Edits to an antibody Fv against a gamma-butyrobetaine hydroxylase-like protein

The target is a gamma-butyrobetaine hydroxylase-like N-terminal domain-containing protein from Planctomycetota.

Target sequence: MSDCRPLAIRRCRDGGIEIDWSDGTQSVYSPQFLRDACPCATCREKRTVPTETNPLQVLQPSDVVEMAVSAMEPVGQYAYKIFFSDGHDSGIYTLEYLHELG

Starting Fv, with heavy (H:) and light (L:) chains each numbered sequentially and target residues left unprefixed in the text: VH: EVQLVESGGGLVKPGGSLKLSCAASGFTVGKRRMSWVRQSPEKRLEWVAEVLAKTDKTYYPDTLTGRFTISRDNAKNTLYLEMTSLRSEDTAMYYCASLILLRDYWGQGTLVTVSA VL: DIVMTQSPSSLAVSVGEKVTMSCRSSQSLLWLGENKNNLAWFQQKPGQSPKMLIYWASKRLSGVPDRFTGSGSGTDFTLTISSVQAEDLAVYYCKQDDIDLTFGGGTKLEIK

Predicted complex (target, then binder):
């Protein structure tokens, strides 16, 4: 149901988060999983565009940084903006999206 | 109604081992974070082990790493705490606990006494 | 490694009196921008297992009497019982749930 809400959000030792939901379930998210699932326009574009046209792509510095959720900020009453250790902060994760991911 | 029932406590000599069990009813242990919390004779509460929902990732206080192991058997809906190299300071009431739906569920505890 | 420090360690009051006890964390427990602190208060009556009263520092669980009030943010937190009843005889613990689980040392409430 779309009326699930978080009752607790906690940090995990791996830099991810854990959410206790009002429907009695829990979700655990690794930081890389959340980062890969970022719903911002740029990240959605990357998921839908083939990247195989440059097989010699050099790793960016952000690719070697230990990924972590550094902060979360509420956006309205139904979403969070999530900040990552690679500096990415463009993603607004709705509660519904977070529940679906978990 | 949720019920957590611990068992397996008792008297053991230093250096010994024990395996505690926590049988759960009224909810599914695999879908919830589960913890073991002990209470010393001085009434201090200390978490000693935790297993996360779904992923089976486990966590321990740094001071207890390597001596205690938490696990669960989803088919039996049972949580376990395996304790080795026991010392007198491990004497405590051991509680099985779950933080579900804004409520802690705690068992009644099982007493572990480590004494020569 | 968040250390939780409670004070006082014990206190004794008469029925109907107001009680205030404090809990301090070594690090801020403010996780969300909505002033949600990962701090809970527990009550343990003699011979019983602990039970949660307050979560997010200030939200009472269903069934917890209105006389129990949690307040504070960041590193400093307070549990207040506005008019103590005989059944409130217990040890009260704070617990942080931000990263790992750690408990305060407890405040023992005695009824004169």
């Amino acid at each position: 149901m779309s009326d699930c809400r978080p009752l607790a959000i906690r940090r995990c030792r791996d830099g991810g988060i854990e959410i206790d939901w009002s429907d009695g379930t829990q979700s655990v998210y690794s930081p890389q999983f959340l980062r890969d699932a970022c719903p911002c326009a740029t990240c959605r574009e990357k998921r839908t565009v083939p990247t195989e046209t440059n097989p010699l792509q050099v790793l960016q510095p952000s690719d070697v940084v230990e990924m972590a959720v550094s902060a979360m900020e509420p956006v309205g009453q139904y979403a969070y903006k999530i900040f990552f250790s690679d500096g990415h902060d463009s993603g607004i994760y709705t509660l519904e999206y977070l529940h679906e991911l978990g | 109604e949720v019920q957590l029932v611990e068992s397996g406590g008792g008297l053991v000599k230093p250096g010994g081992s024990l395996k505690l069990s926590c049988a759960a009813s009224g909810f599914t242990v695999g879908k919830r974070r589960m913890s073991w919390v002990r209470q010393s004779p001085e009434k201090r509460l200390e978490w000693v082990a935790e297993v996360l929902a779904k992923t089976d990732k486990t966590y321990y206080p740094d001071t207890l790493t390597g001596r205690f192991t938490i696990s669960r058997d989803n088919a039996k809906n049972t949580l376990y705490l395996e304790m080795t190299s026991l010392r007198s300071e491990d004497t405590a009431m051991y509680y099985c606990a779950s933080l579900i739906l804004l409520r802690d569920y705690w068992g009644q505890g099982t007493l572990v006494t480590v004494s020569a | 490694d968040i250390v939780m420090t409670q004070s006082p360690s014990s206190l004794a009051v008469s029925v109907g009196e107001k009680v205030t006890m404090s809990c301090r964390s070594s690090q801020s427990l403010l996780w969300l921008g909505e002033n949600k602190n990962n701090l809970a208060w527990f009550q343990q009556k003699p011979g019983q297992s602990p039970k949660m009263l307050i979560y997010w520092a200030s939200k009472r669980l269903s069934g917890v009497p209105d006389r129990f009030t949690g307040s504070g943010s960041g590193t400093d937190f307070t549990l207040t019982i506005s008019s103590v009843q005989a059944e409130d005889l217990a040890v009260y613990y704070c617990k942080q749930d931000d990263i790992d689980l750690t408990f305060g040392g407890g405040t023992k409430l005695e009824i004169k």

All structures and binding effects described here, however plausible, are computed predictions rather than measurements.

1. Our calculations indicate that H:A53V, in CDR-H2, is neutral toward complex formation with the target. Valine adds a little hydrophobic bulk, but neither sequence yields a reliable docking position, so there are no contacts to interpret. The starting design remains the parent, the best design so far, on which each new edit is made.

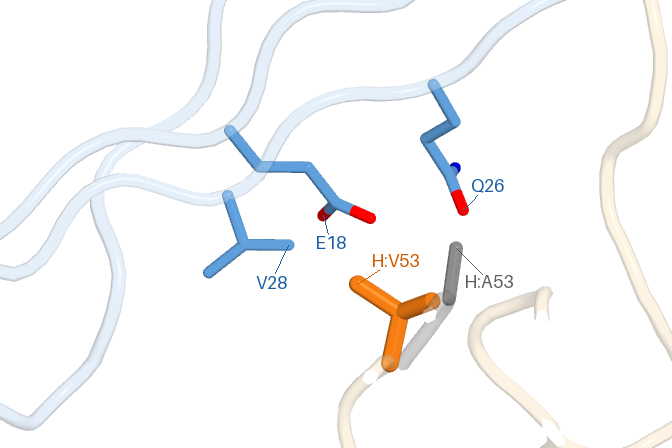
H:A53V near target E18, Q26 and V28, with the old side chain in gray, the new one in orange and target residues in blue. The close-ups each come from a single predicted structure, whose polar contacts are dashed; a bond that most other predictions lack is treated as absent in the text.

2. In the L:D98Q variant, predicted recognition of the target is about equal to that of the parent. The edit removes a negative charge from CDR-L3, but the placement of the Fv is still uncertain, and the aspartate stays.

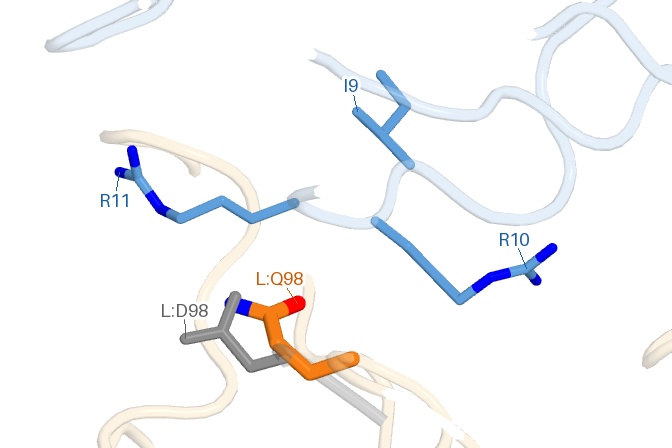
L:D98Q with target I9, R10 and R11.

3. In simulations of the complex, the H:R33D variant is predicted to bind less favorably than the parent. This edit reverses a charge in CDR-H1. Neither model is dependable enough to tie the loss to a particular contact, and the arginine is retained.

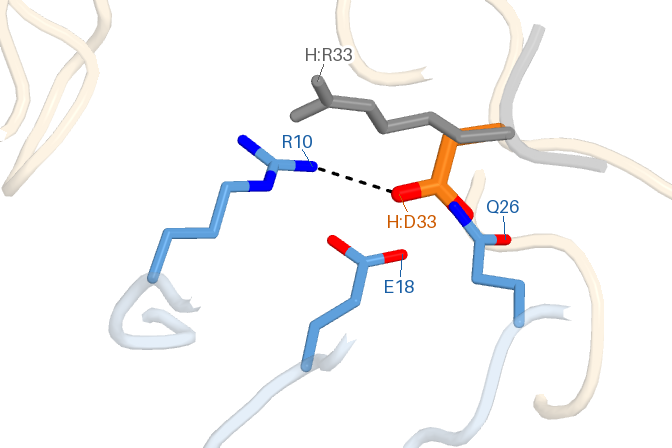
H:R33D with target R10, E18 and Q26.

4. H:L52Q pushes predicted binding sharply upward. The Fv now adopts a credible orientation, with the new CDR-H2 glutamine resting against V28 on a target strand. A polar amide may suit a partly exposed site better than leucine does, although this contact alone does not explain so large a gain. The variant becomes the parent.

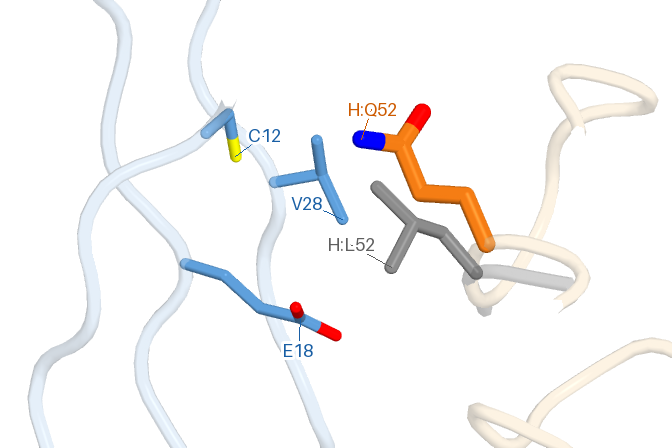
H:L52Q with target C12, E18 and V28.

5. The modelled interaction between the target and the L:D100G variant benefits. The CDR-L3 aspartate makes a salt bridge to R13 and a backbone hydrogen bond to R10, whereas glycine only grazes R13. Elsewhere, H:R32 gains a hydrogen bond to the G24 backbone and packs against Q26, and H:L101 meets G24. Meanwhile H:R33 loses its contacts with R10 and D20, and H:E50 its salt bridge to R10. Glycine's small size and flexibility may let the Fv settle in a way that outweighs the lost charge pairs. The edit is carried forward.

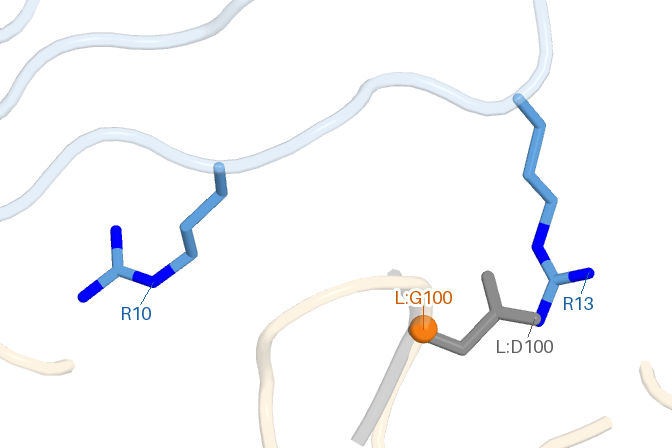
L:D100G with target R10 and R13.

6. Our calculations indicate that L:I99V has little effect on complex formation. Both side chains lie against R11, suggesting that the extra carbon of isoleucine adds little to this CDR-L3 contact. The parent is unchanged.

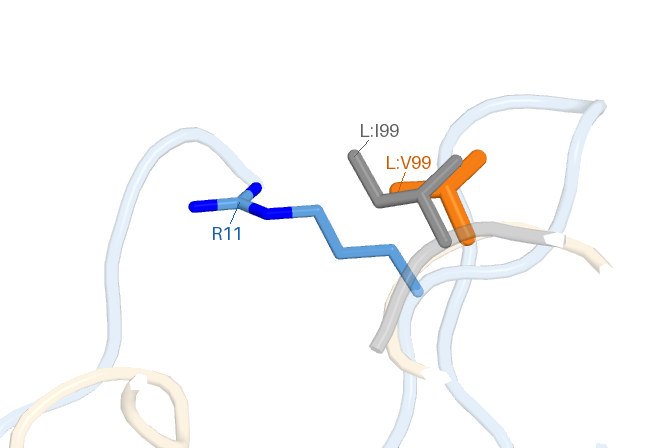
L:I99V with target R11.

7. When H:A53V is made on the present parent, predicted recognition of the target is poorer. Alanine touches Q26, while valine also reaches E18 and V28, and L:E34 loses its packing against Y80. The branched side chain may crowd the strands and tilt the Fv at the light chain's expense. Such a cost could have gone unseen in round 1, when there was no settled interface to disturb. Alanine stays.

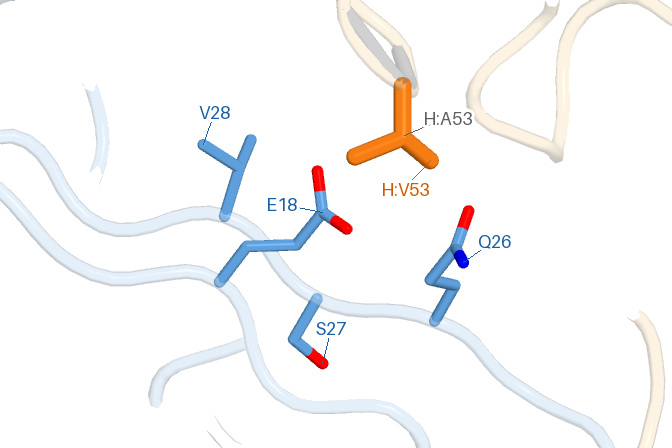
H:A53V with target E18, Q26, S27 and V28.

8. In simulations, the H:R32Q variant is predicted to bind less favorably than the parent. Glutamine preserves this CDR-H1 residue's hydrogen bond to the G24 backbone and its packing on Q26, and adds a hydrogen bond to Q26, but it gives up the salt bridge to D20. H:R33 also gains contact with R10, and H:L99 a backbone hydrogen bond to Q26. These additions apparently do not repay the lost charge pair, and the edit is dropped.

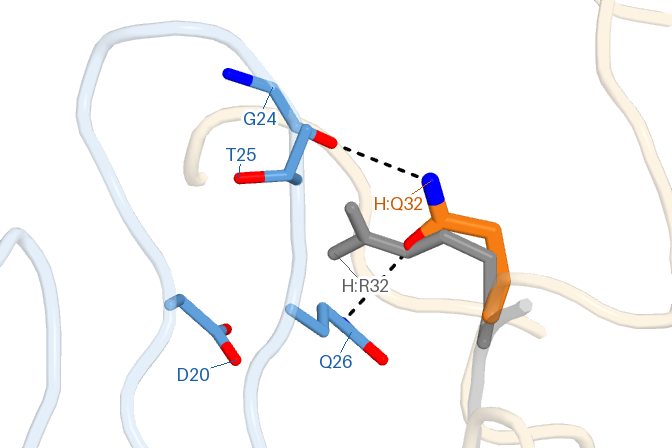
H:R32Q with target D20, G24, T25 and Q26.

9. H:L99K leaves predicted binding essentially where it is. The CDR-H3 leucine only brushes R10, D20 and Q26. Lysine places a positive charge near R10, and L:D97 loses a backbone hydrogen bond to that arginine. The contacts do not show why these apparent drawbacks cost so little. Leucine is retained.

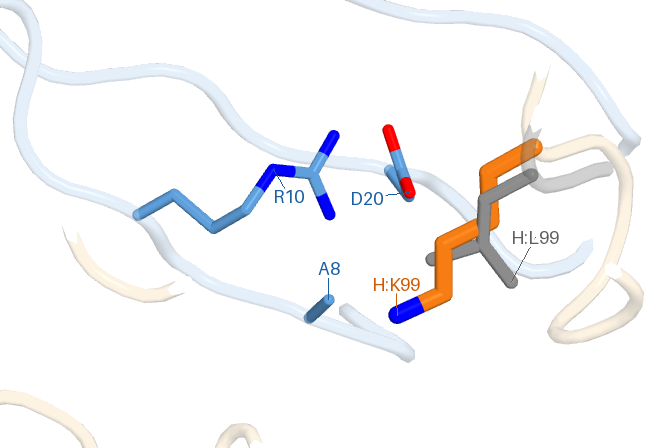
H:L99K with target A8, R10 and D20.

10. The modelled interaction between the target and the H:R33Q variant suffers severely. Arginine, despite lying near the like-charged R10, packs against E18 and forms a salt bridge with it. Glutamine keeps only the backbone hydrogen bond to Q26, and L:D97 again loses its backbone bond to R10. Together with the loss on introducing aspartate in round 3, this suggests that the position needs a long, positive side chain to reach E18. Arginine stays.

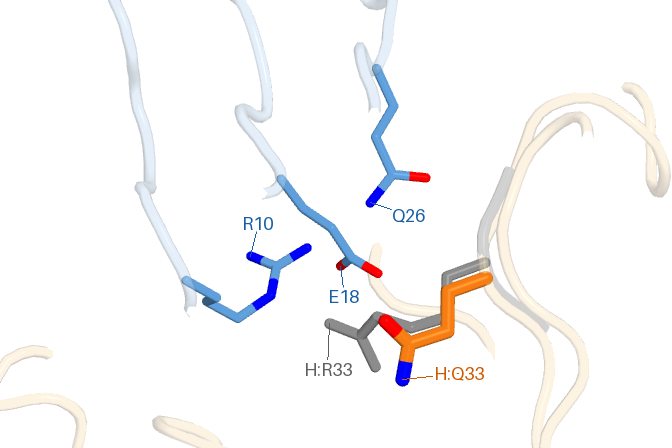
H:R33Q with target R10, E18 and Q26.

11. Our calculations indicate that H:L101I disfavors complex formation. In CDR-H3, leucine lies against S22 and G24, whereas isoleucine contacts A8 instead. The two are equal in size, so the loss may reflect shape, with branching close to the backbone fitting this arrangement less well. The edit is not kept.

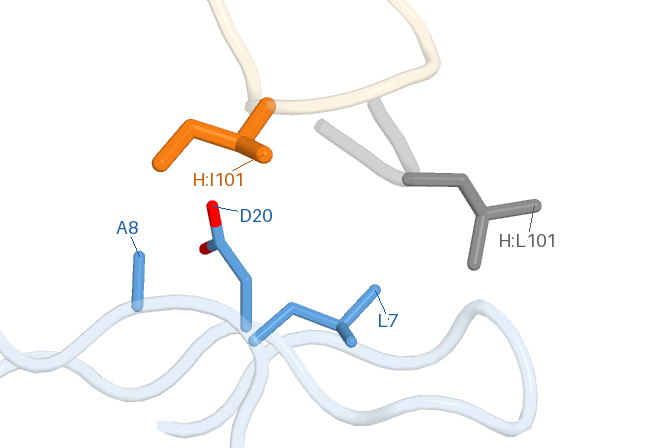
H:L101I with target L7, A8 and D20, the old binder laid onto the new pose.

12. In the L:W31M variant, predicted recognition of the target is improved over the parent. The CDR-L1 tryptophan packs against I9, and methionine reaches both A8 and I9. A slender, flexible chain probably follows this hydrophobic stretch of strand more closely than a rigid ring system can. The variant becomes the parent.

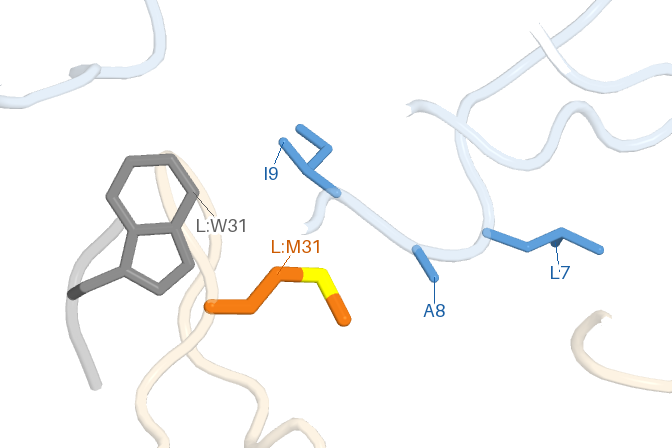
L:W31M with target L7, A8 and I9, the old binder laid onto the new pose.

13. In simulations, the L:D97L variant is predicted to bind less favorably than the parent. The CDR-L3 aspartate packs against R10 and forms a salt bridge with it, while leucine makes only glancing contact. H:R33 trades its packing on E18 for packing on R10, H:W47 leaves R13, and the backbone hydrogen bond between L:D98 and R11 disappears. The charge pair thus seems to help hold neighboring contacts in place, and aspartate is retained.

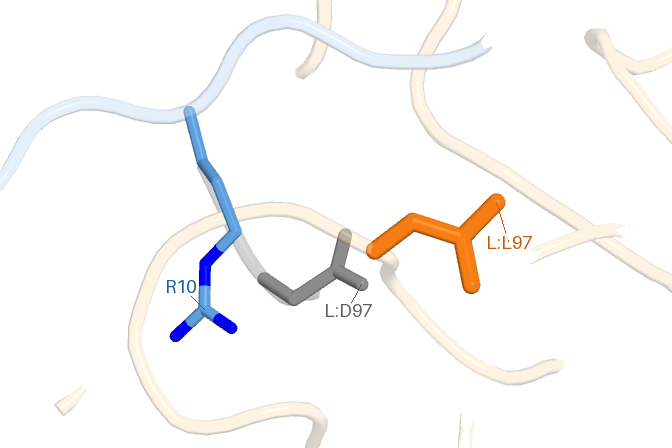
L:D97L with target R10.

14. L:D97W pushes predicted binding downward. Tryptophan packs against R10 and makes a backbone hydrogen bond to it, but cannot form the salt bridge. H:R33 again shifts its packing from E18 to R10, and new salt bridges join H:R33 to D20 and H:E50 to R10. Since both leucine and tryptophan fall short, negative charge at this position probably matters more than contact area. The parent stands.

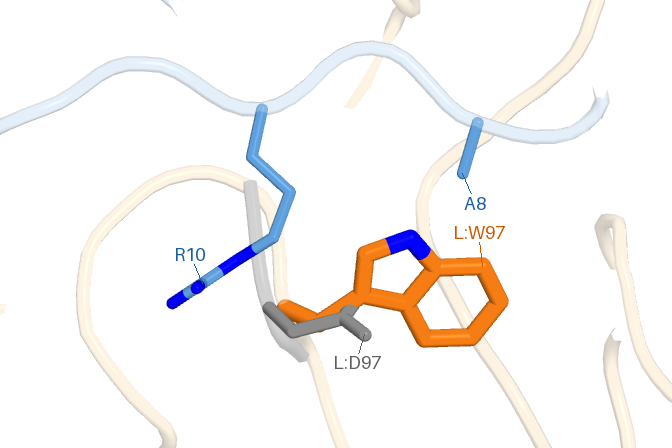
L:D97W with target A8 and R10.

15. With H:L101I made on the parent that now carries L:M31, the modelled interaction is largely unaffected. Here leucine packs against L7 and A8 and makes a backbone hydrogen bond to D20, while isoleucine lies against G24. The contacts do not explain why the exchange is tolerated, but the contrast with round 11 suggests that its effect depends on how CDR-H3 is seated. Leucine stays.

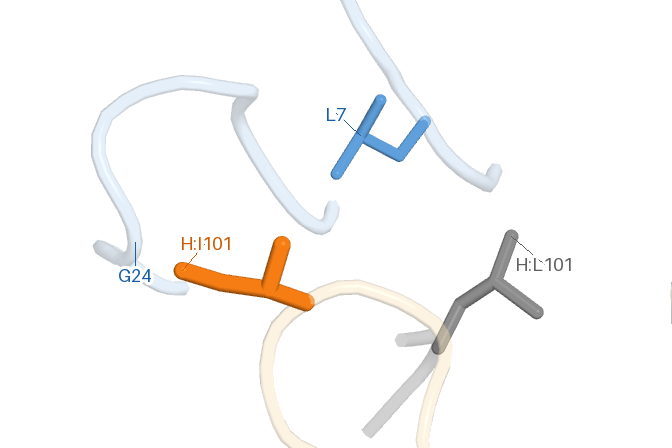
H:L101I with target L7 and G24, the old binder laid onto the new pose.

The best design overall carries H:L52Q, L:D100G and L:W31M. It is predicted to bind far better than the starting Fv, and its interface is modelled with confidence.

Final sequence: VH: EVQLVESGGGLVKPGGSLKLSCAASGFTVGKRRMSWVRQSPEKRLEWVAEVQAKTDKTYYPDTLTGRFTISRDNAKNTLYLEMTSLRSEDTAMYYCASLILLRDYWGQGTLVTVSA VL: DIVMTQSPSSLAVSVGEKVTMSCRSSQSLLMLGENKNNLAWFQQKPGQSPKMLIYWASKRLSGVPDRFTGSGSGTDFTLTISSVQAEDLAVYYCKQDDIGLTFGGGTKLEIK

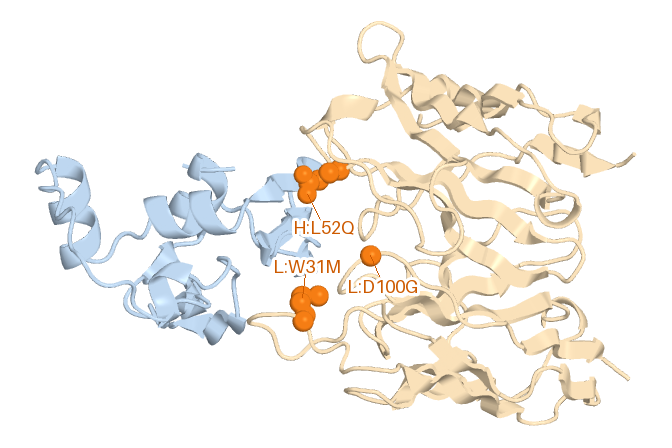
The whole final complex, with the target in pale blue, the binder in pale orange and side chains that differ from the start as orange spheres.

The predictions favor a binder that covers the target's L7 to R13 stretch and the neighboring surface from E18 to V28, with matched charges at particular sites. The clearest preferences are for arginine at H:33, facing E18, and aspartate at L:97, facing R10. Arginine is also preferred to glutamine at H:32, although its D20 salt bridge is absent from the final model. H:K57 pairs with D14, a contact that no round tests.

Around these charges, the models favor modest, adaptable side chains: glutamine at H:52 against V28, alanine at H:53 against Q26, methionine at L:31 along A8 and I9, and glycine at L:100. Leucine is the safer choice at H:101, while L:99 accepts isoleucine or valine against R11. Further support comes from L:W56 and H:L102 on L7, H:W47 and H:Y59 on R13, L:L32 and L:E34 on the patch around M72 and Y80, and backbone hydrogen bonds to R11 and M72.

The predictions argue against neutralizing H:33 or L:97, reversing the charge at H:33, and adding branched bulk at H:53. They also caution against choosing an edit simply for the contacts it adds, since valine at H:53 touches more of the target and fares worse, while glycine at L:100 gives up a salt bridge and fares better.